Antibody variants against the PRD domain of DagR

The target is the PRD domain of the Salmonella typhimurium transcriptional regulatory protein DagR.

Target sequence: RYGDQIEERVTLLIGCVEQVLGFSLPENLVNPLRKHFLALIGYVQRGLIPQLYSSSLILDRCKDEYDNATLLCRKINELLHIQCPATEVVWLCLFLKECRHYRQRI

Starting antibody Fv, numbered sequentially along each chain: VH: QVQLQQSGPRLVRPSQTLSLTCAISGDSVTSSINLWSWIRQSPSRGLEWLGRTSYNSRWTNDYAVSVKSRITVNPDTSRNQFTLQLNSVTPEDTALYYCARANLLPRKGGLAYWGQGTLVTVSS VL: QSALTQPASVSGSPGQSITISCTGTSSIIYYLPLLTWYQQHPDKAPKVLLYYVKRRASGVSSRFSGSKSGNTASLTISGLQAEDQADYHCSSLGGFFRTVFGGGTKLTVL

Every structure and outcome here comes from computation rather than laboratory measurement.

Is VH p.Leu35Ser likely to hurt the interaction with the target? Yes, predicted binding falls sharply. This CDR-H1 leucine only grazes target Gln19, yet with serine the antibody cannot be placed reliably. So slight a contact does not explain the loss; the leucine may support the binding loops.

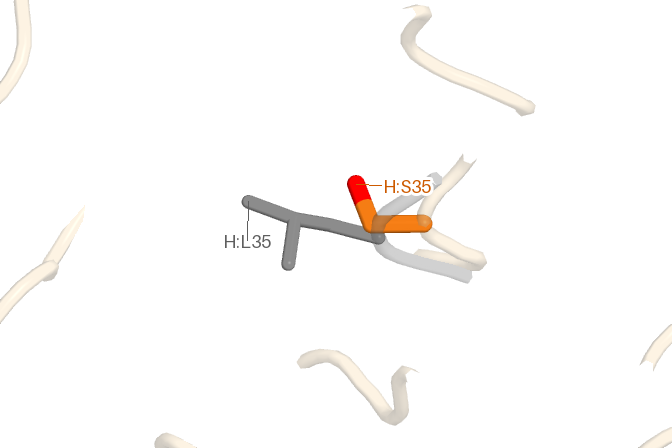
VH p.Leu35Ser is overlaid on the old binder with no target residue in range, in close-up colours of gray for old side chains, orange for new and blue for target. These views use one predicted model apiece and draw its polar contacts as dashes; only those that persist from model to model count as bonds in the text.

Do VH p.Pro106Ala, VL p.Tyr30Arg and VL p.Phe96Gly undermine what the starting design does well? Yes, they severely undermine predicted binding, leaving no dependable pose. Originally, the proline rests against target Arg9, Leu12 and Leu79, the tyrosine hydrogen-bonds to Glu27 and Asn31, and the phenylalanine covers Glu18, Gln19 and Gly22. Lost packing is a plausible cause.

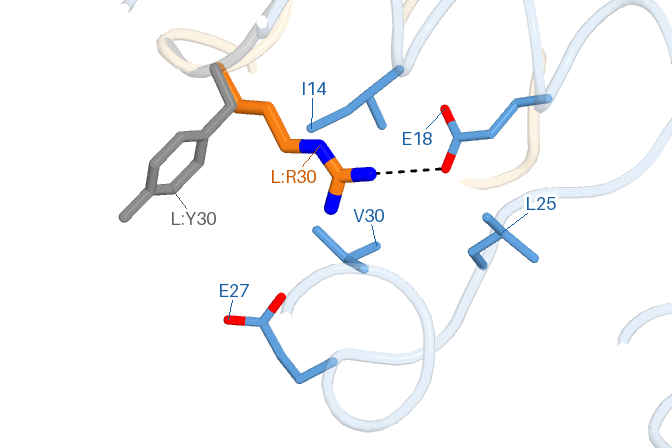
VL p.Tyr30Arg is overlaid on the old binder near target Glu18, Glu27 and Val30.

Does the variant with VH p.Arg107Tyr, VL p.Leu34His and VL p.Tyr52Phe outperform the starting design? No, it is predicted to underperform badly, with no trustworthy placement. Removing the arginine near target Arg9 should ease repulsion, but polar histidine may fit poorly where leucine meets target Glu8, Thr11 and Leu12. The ring against Glu8 also loses its hydroxyl.

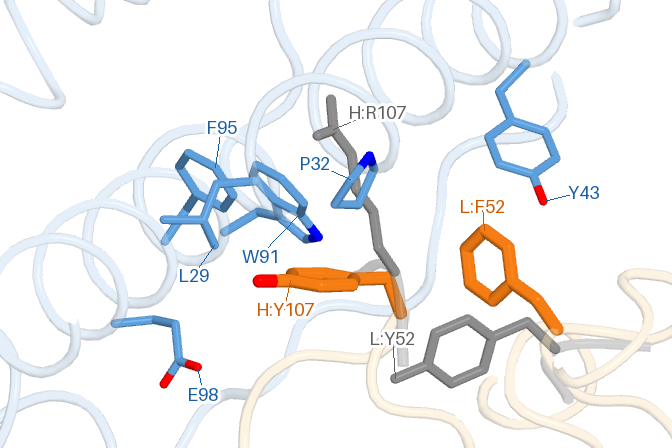
VH p.Arg107Tyr and VL p.Tyr52Phe are overlaid on the old binder near target Tyr43, Trp91 and Phe95.

Are VH p.Leu35Tyr, VH p.Arg107Leu and VL p.Arg55His likely to hurt the interaction? Yes, the predicted damage is large and the pose uncertain. VL Arg55 forms salt bridges with target Asp4 and Glu8, which a mostly neutral histidine would struggle to keep, although any of these changes could be responsible.

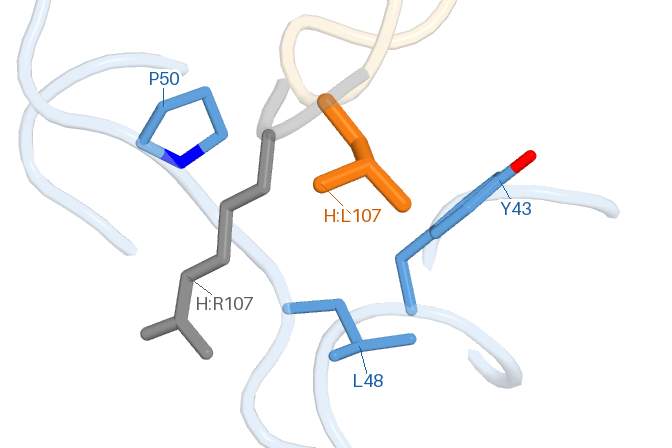
VH p.Arg107Leu is overlaid on the old binder near target Tyr43, Leu48 and Pro50.

Do VH p.Pro106Gln, VL p.Tyr30Arg and VL p.Pro33Ala undermine the starting design? No, predicted binding keeps pace, so the start stays. Glutamine loses the proline's target contacts, while alanine still sits against target Glu7 and Glu8. Arginine gains a salt bridge to target Glu18, perhaps helping to offset the losses.

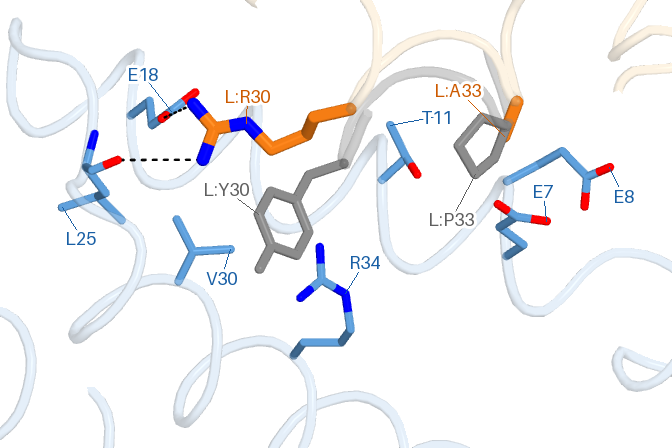
VL p.Tyr30Arg and VL p.Pro33Ala appear with target Glu7, Glu8, Glu18 and Val30.

Does the variant with VH p.Thr60Phe, VL p.Arg55Lys and VL p.Phe96Met outperform the start? Yes, it is predicted to bind better and becomes the best design so far. In CDR-H2, phenylalanine reaches target Gln19, Val20 and Leu71, a largely nonpolar patch suited to a ring, where threonine has no lasting contact. In CDR-L3, methionine keeps the old contacts and adds target Phe23. Lysine gives up the salt bridges and only brushes target Asp4. Added packing may explain the gain, but no change is isolated.

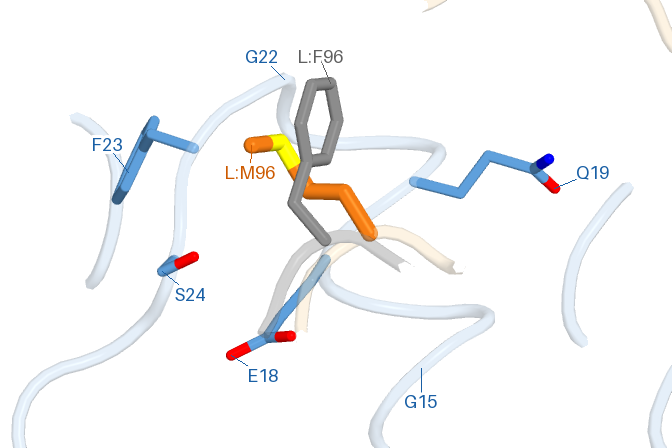
VL p.Phe96Met appears with target Glu18, Gln19, Gly22 and Phe23.

Are VH p.Ile33Asn, VL p.Lys55Arg and VL p.Gly95Pro likely to hurt this new design? Yes, probably, though the prediction leaves doubt. Asparagine hydrogen-bonds to target Lys75 and Glu78, but VH Ser32 loses its bonds to them, suggesting a mere exchange. Arginine leans on target Gln5, and proline makes little contact.

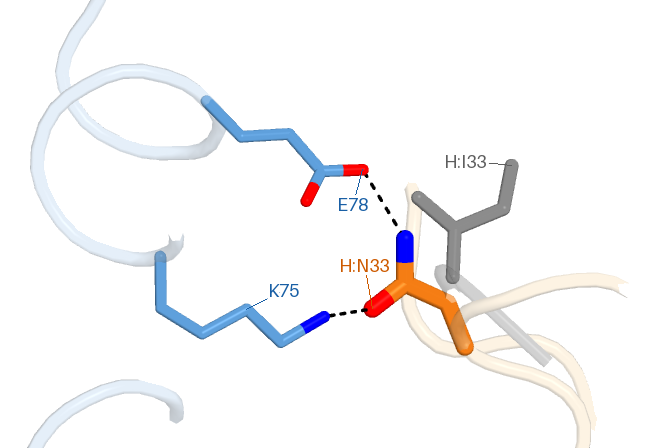
VH p.Ile33Asn appears with target Lys75 and Glu78.

Does VL p.Tyr30Arg alone undermine the best design so far? No, it keeps pace in the prediction and is not adopted. Tyrosine's hydrogen bond to target Glu27 gives way to salt bridges with Glu18 and Glu27. Repulsion from nearby target Arg34 may cancel the benefit.

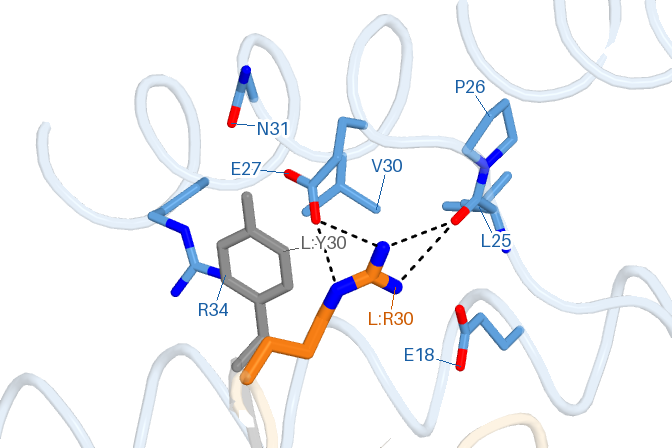
VL p.Tyr30Arg appears with target Glu18, Glu27 and Arg34.

Does the VL p.Met96Ile variant outperform the best design so far? No, predicted binding is far weaker, and no reliable pose emerges. Flexible methionine lies along target Glu18, Gln19, Gly22 and Phe23. Since phenylalanine also fits here, isoleucine's branching next to the backbone may be the problem.

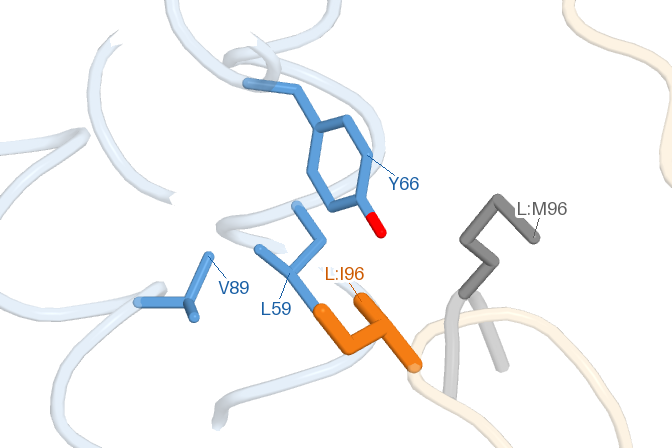
VL p.Met96Ile is overlaid on the old binder near target Leu59, Tyr66 and Val89.

Is VH p.Arg58Lys likely to hurt the interaction? Yes, the predicted loss is large, and the placement becomes uncertain. This CDR-H2 arginine hydrogen-bonds to target Asn68 and rests on Leu71. Lysine keeps the charge, so arginine's reach and flat guanidinium group probably matter.

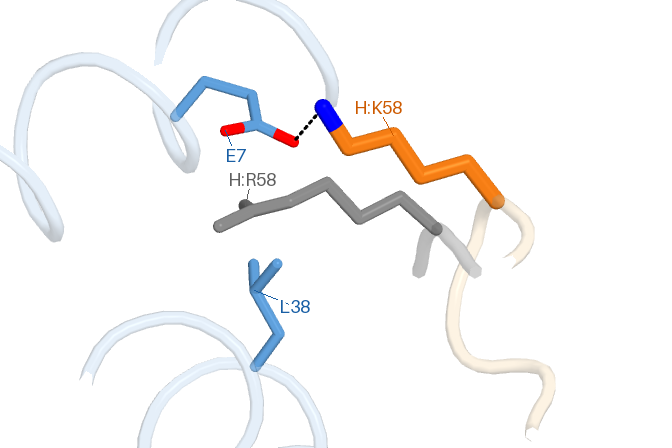
VH p.Arg58Lys is overlaid on the old binder near target Glu7 and Leu38.

Does VH p.Leu111Gly undermine what the design already does well? No, it is predicted to build on it and is carried forward. Neither residue touches the target steadily. Elsewhere in CDR-H3, VH Leu105 gains packing against target Leu79 while VH Pro106 leaves target Arg9, so glycine may let the loop settle differently.

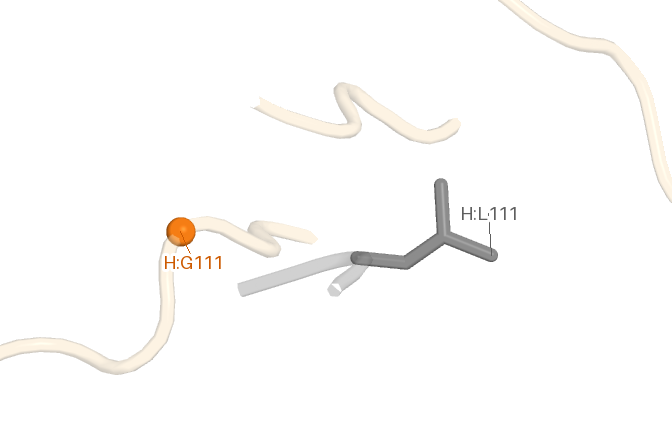
VH p.Leu111Gly is overlaid on the old binder, with no target residue in range.

Does the VH p.Ala112Gly variant outperform this updated design? No, they are predicted to perform alike, and alanine stays. This position also lacks steady target contact. VH Leu104 loses its packing against target Leu12, apparently at little cost.

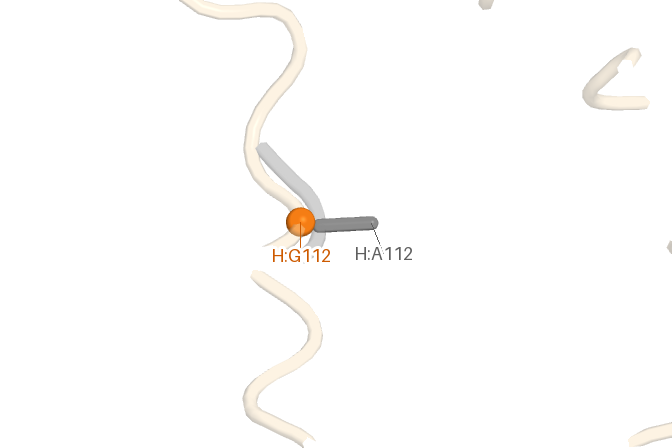
VH p.Ala112Gly appears with no target residue in range.

Is VH p.Ser32Phe likely to hurt the interaction? Yes, predicted binding drops steeply. This CDR-H1 serine hydrogen-bonds to target Glu78 and, through its backbone, to Lys75. Phenylalanine instead presses against those residues and Leu79, while VH Phe60 loses target Leu71. This charged patch seems to prefer a small polar partner.

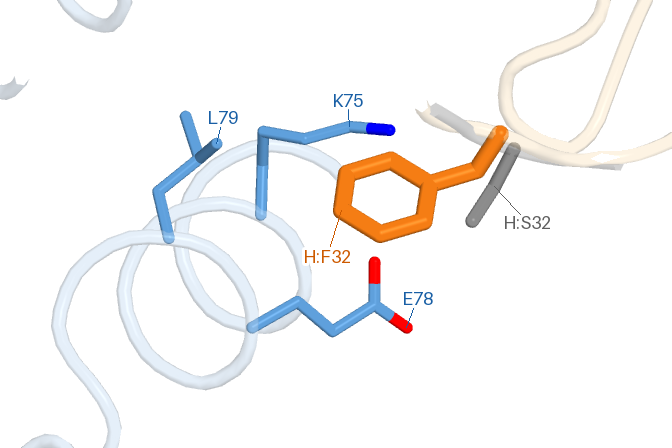
VH p.Ser32Phe appears with target Lys75, Glu78 and Leu79.

Does VL p.Gly95Pro undermine the best design so far? No, predicted binding keeps pace, and glycine stays. Glycine skims target Glu18 and Ser24, whereas proline settles against Ser24. The loop appears to tolerate stiffening without benefiting from it.

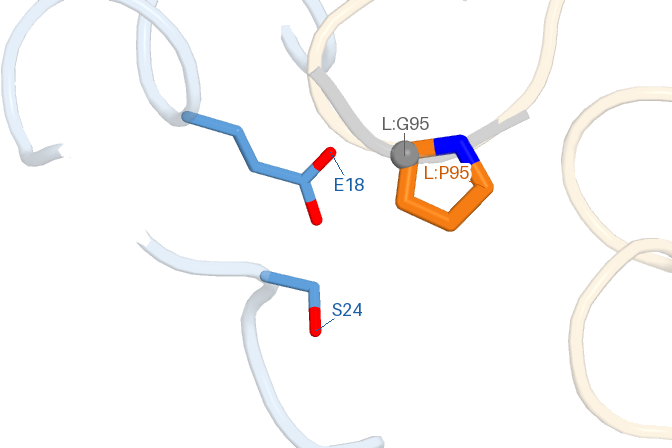
VL p.Gly95Pro appears with target Glu18 and Ser24.

Does the VL p.Leu93Tyr variant outperform the best design so far? Yes, it does in the prediction, and the change is kept. Leucine only brushes target Leu12 and tyrosine has no lasting target contact, so the effect is probably indirect. VL Tyr30 trades packing against target Glu27 for packing against Ile14 and a hydrogen bond to Glu18.

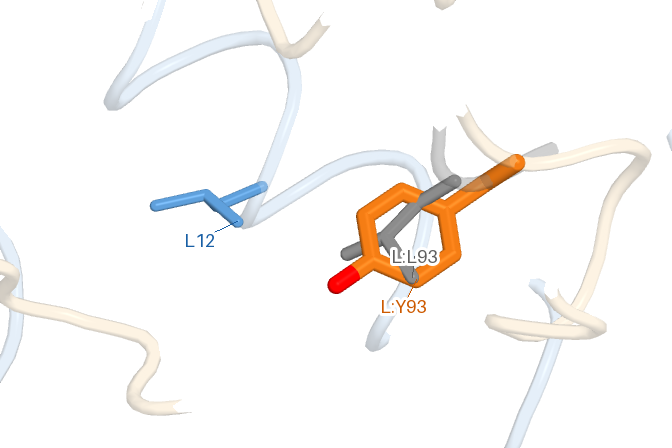
VL p.Leu93Tyr appears with target Leu12.

Is VH p.Ile33Ser likely to hurt the interaction? Yes, it is predicted to weaken it. Isoleucine lies against target Glu78; serine hydrogen-bonds to Lys75 and Glu78, but VH Ser32 loses its own bonds there. The asparagine trial shows the same exchange, suggesting that polar neighbours compete for these partners.

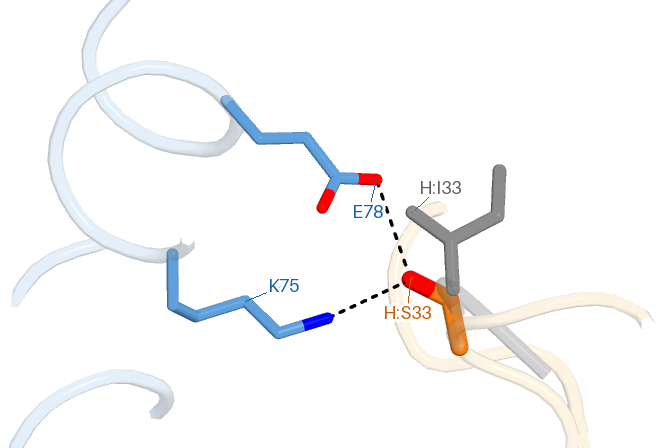
VH p.Ile33Ser appears with target Lys75 and Glu78.

Do VH p.Arg52Thr, VL p.Tyr31Ile and VL p.Phe97Ser undermine the best design so far? Yes, predicted binding suffers greatly, with no credible pose. The arginine scarcely reaches the target, but the tyrosine covers target Thr11 and Gly15 and bonds to Glu18, and the phenylalanine covers Leu12, Gly15 and Cys16. Losing these rings plausibly uncovers the helix, though the trial cannot apportion blame.

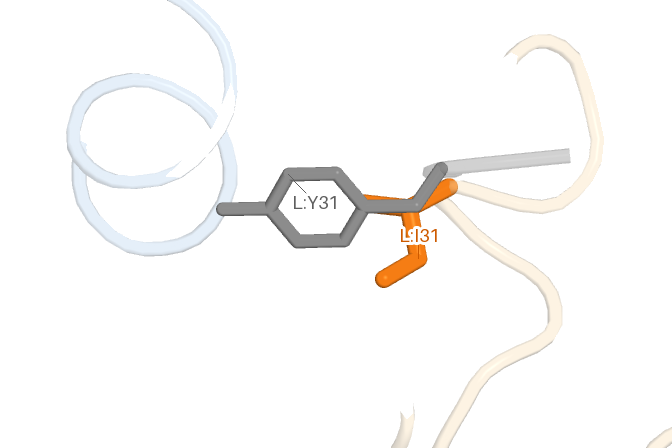
VL p.Tyr31Ile is overlaid on the old binder, with no target residue in range.

Does the VL p.Tyr52Ser variant outperform the best design so far? No, their predicted binding is alike, and tyrosine stays. Its ring lies against target Gln5 and Glu8. Serine hydrogen-bonds to Glu8 and VL Lys54 gains a salt bridge to target Asp4, perhaps balancing the lost packing.

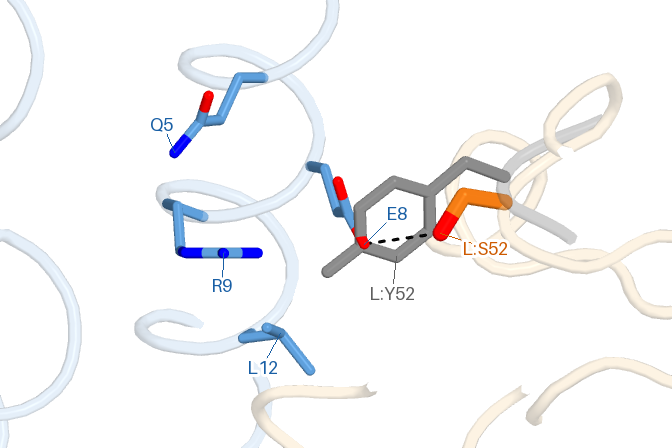
VL p.Tyr52Ser appears with target Gln5, Glu8 and Arg9.

Are VH p.Leu104Glu, VH p.Leu105Tyr and VL p.Tyr52Arg likely to hurt the interaction? Yes, the predicted harm is large. The new tyrosine keeps leucine's contacts with target Arg9 and Leu79 and hydrogen-bonds to Arg9, while arginine forms a salt bridge with target Glu8. Glutamate, however, puts a charge against nonpolar target Leu12, which may outweigh these gains, though it is not tested alone.

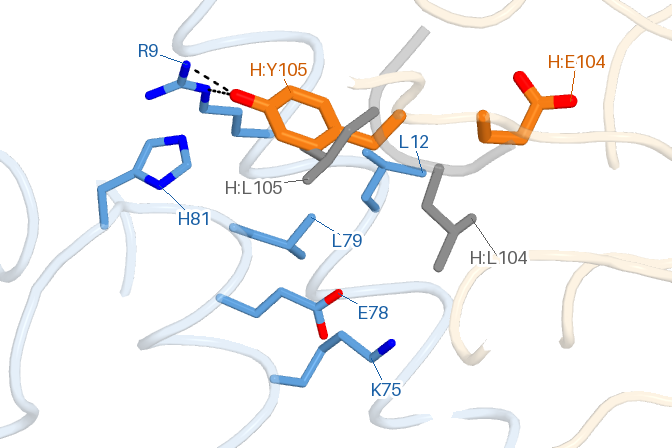
VH p.Leu104Glu and VH p.Leu105Tyr appear with target Arg9, Leu12 and Leu79.

The best design overall carries VH p.Thr60Phe and p.Leu111Gly with VL p.Arg55Lys, p.Leu93Tyr and p.Phe96Met. It is predicted to bind far better than the start, with a confidently modelled interface.

Final sequence: VH: QVQLQQSGPRLVRPSQTLSLTCAISGDSVTSSINLWSWIRQSPSRGLEWLGRTSYNSRWFNDYAVSVKSRITVNPDTSRNQFTLQLNSVTPEDTALYYCARANLLPRKGGGAYWGQGTLVTVSS VL: QSALTQPASVSGSPGQSITISCTGTSSIIYYLPLLTWYQQHPDKAPKVLLYYVKKRASGVSSRFSGSKSGNTASLTISGLQAEDQADYHCSSYGGMFRTVFGGGTKLTVL

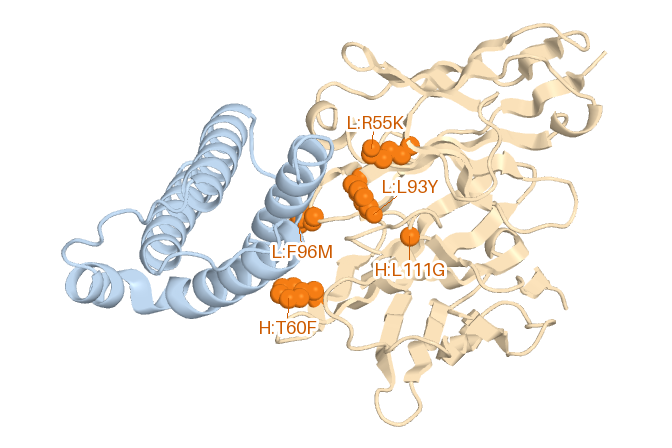
The final complex shows the target in pale blue, the binder in pale orange and side chains differing from the start as orange spheres.

The predictions favor aromatic and nonpolar side chains along target Glu7 to Phe23, supplied by VL Tyr31, Leu34, Met96 and Phe97 and by VH Leu104. VH Phe60 and Leu105 extend that cover to target Leu71 and Leu79. Around it, they favor specific polar partners: small VH Ser32 for target Lys75 and Glu78, VH Arg58 for target Asn68, and VL Tyr30 and Tyr31 for target Glu18. VL Lys55 and Lys68 complement target Asp4 and Glu7.

Positions with little direct contact also count: the predictions favor glycine at VH 111, tyrosine at VL 93 and keeping leucine at VH 35. They disfavor a bulky ring at VH 32, polar replacements at VH 33, lysine at VH 58, isoleucine at VL 96 and, less certainly, charge against target Leu12. Extra hydrogen bonds or salt bridges bring no dependable predicted gain when they displace existing contacts.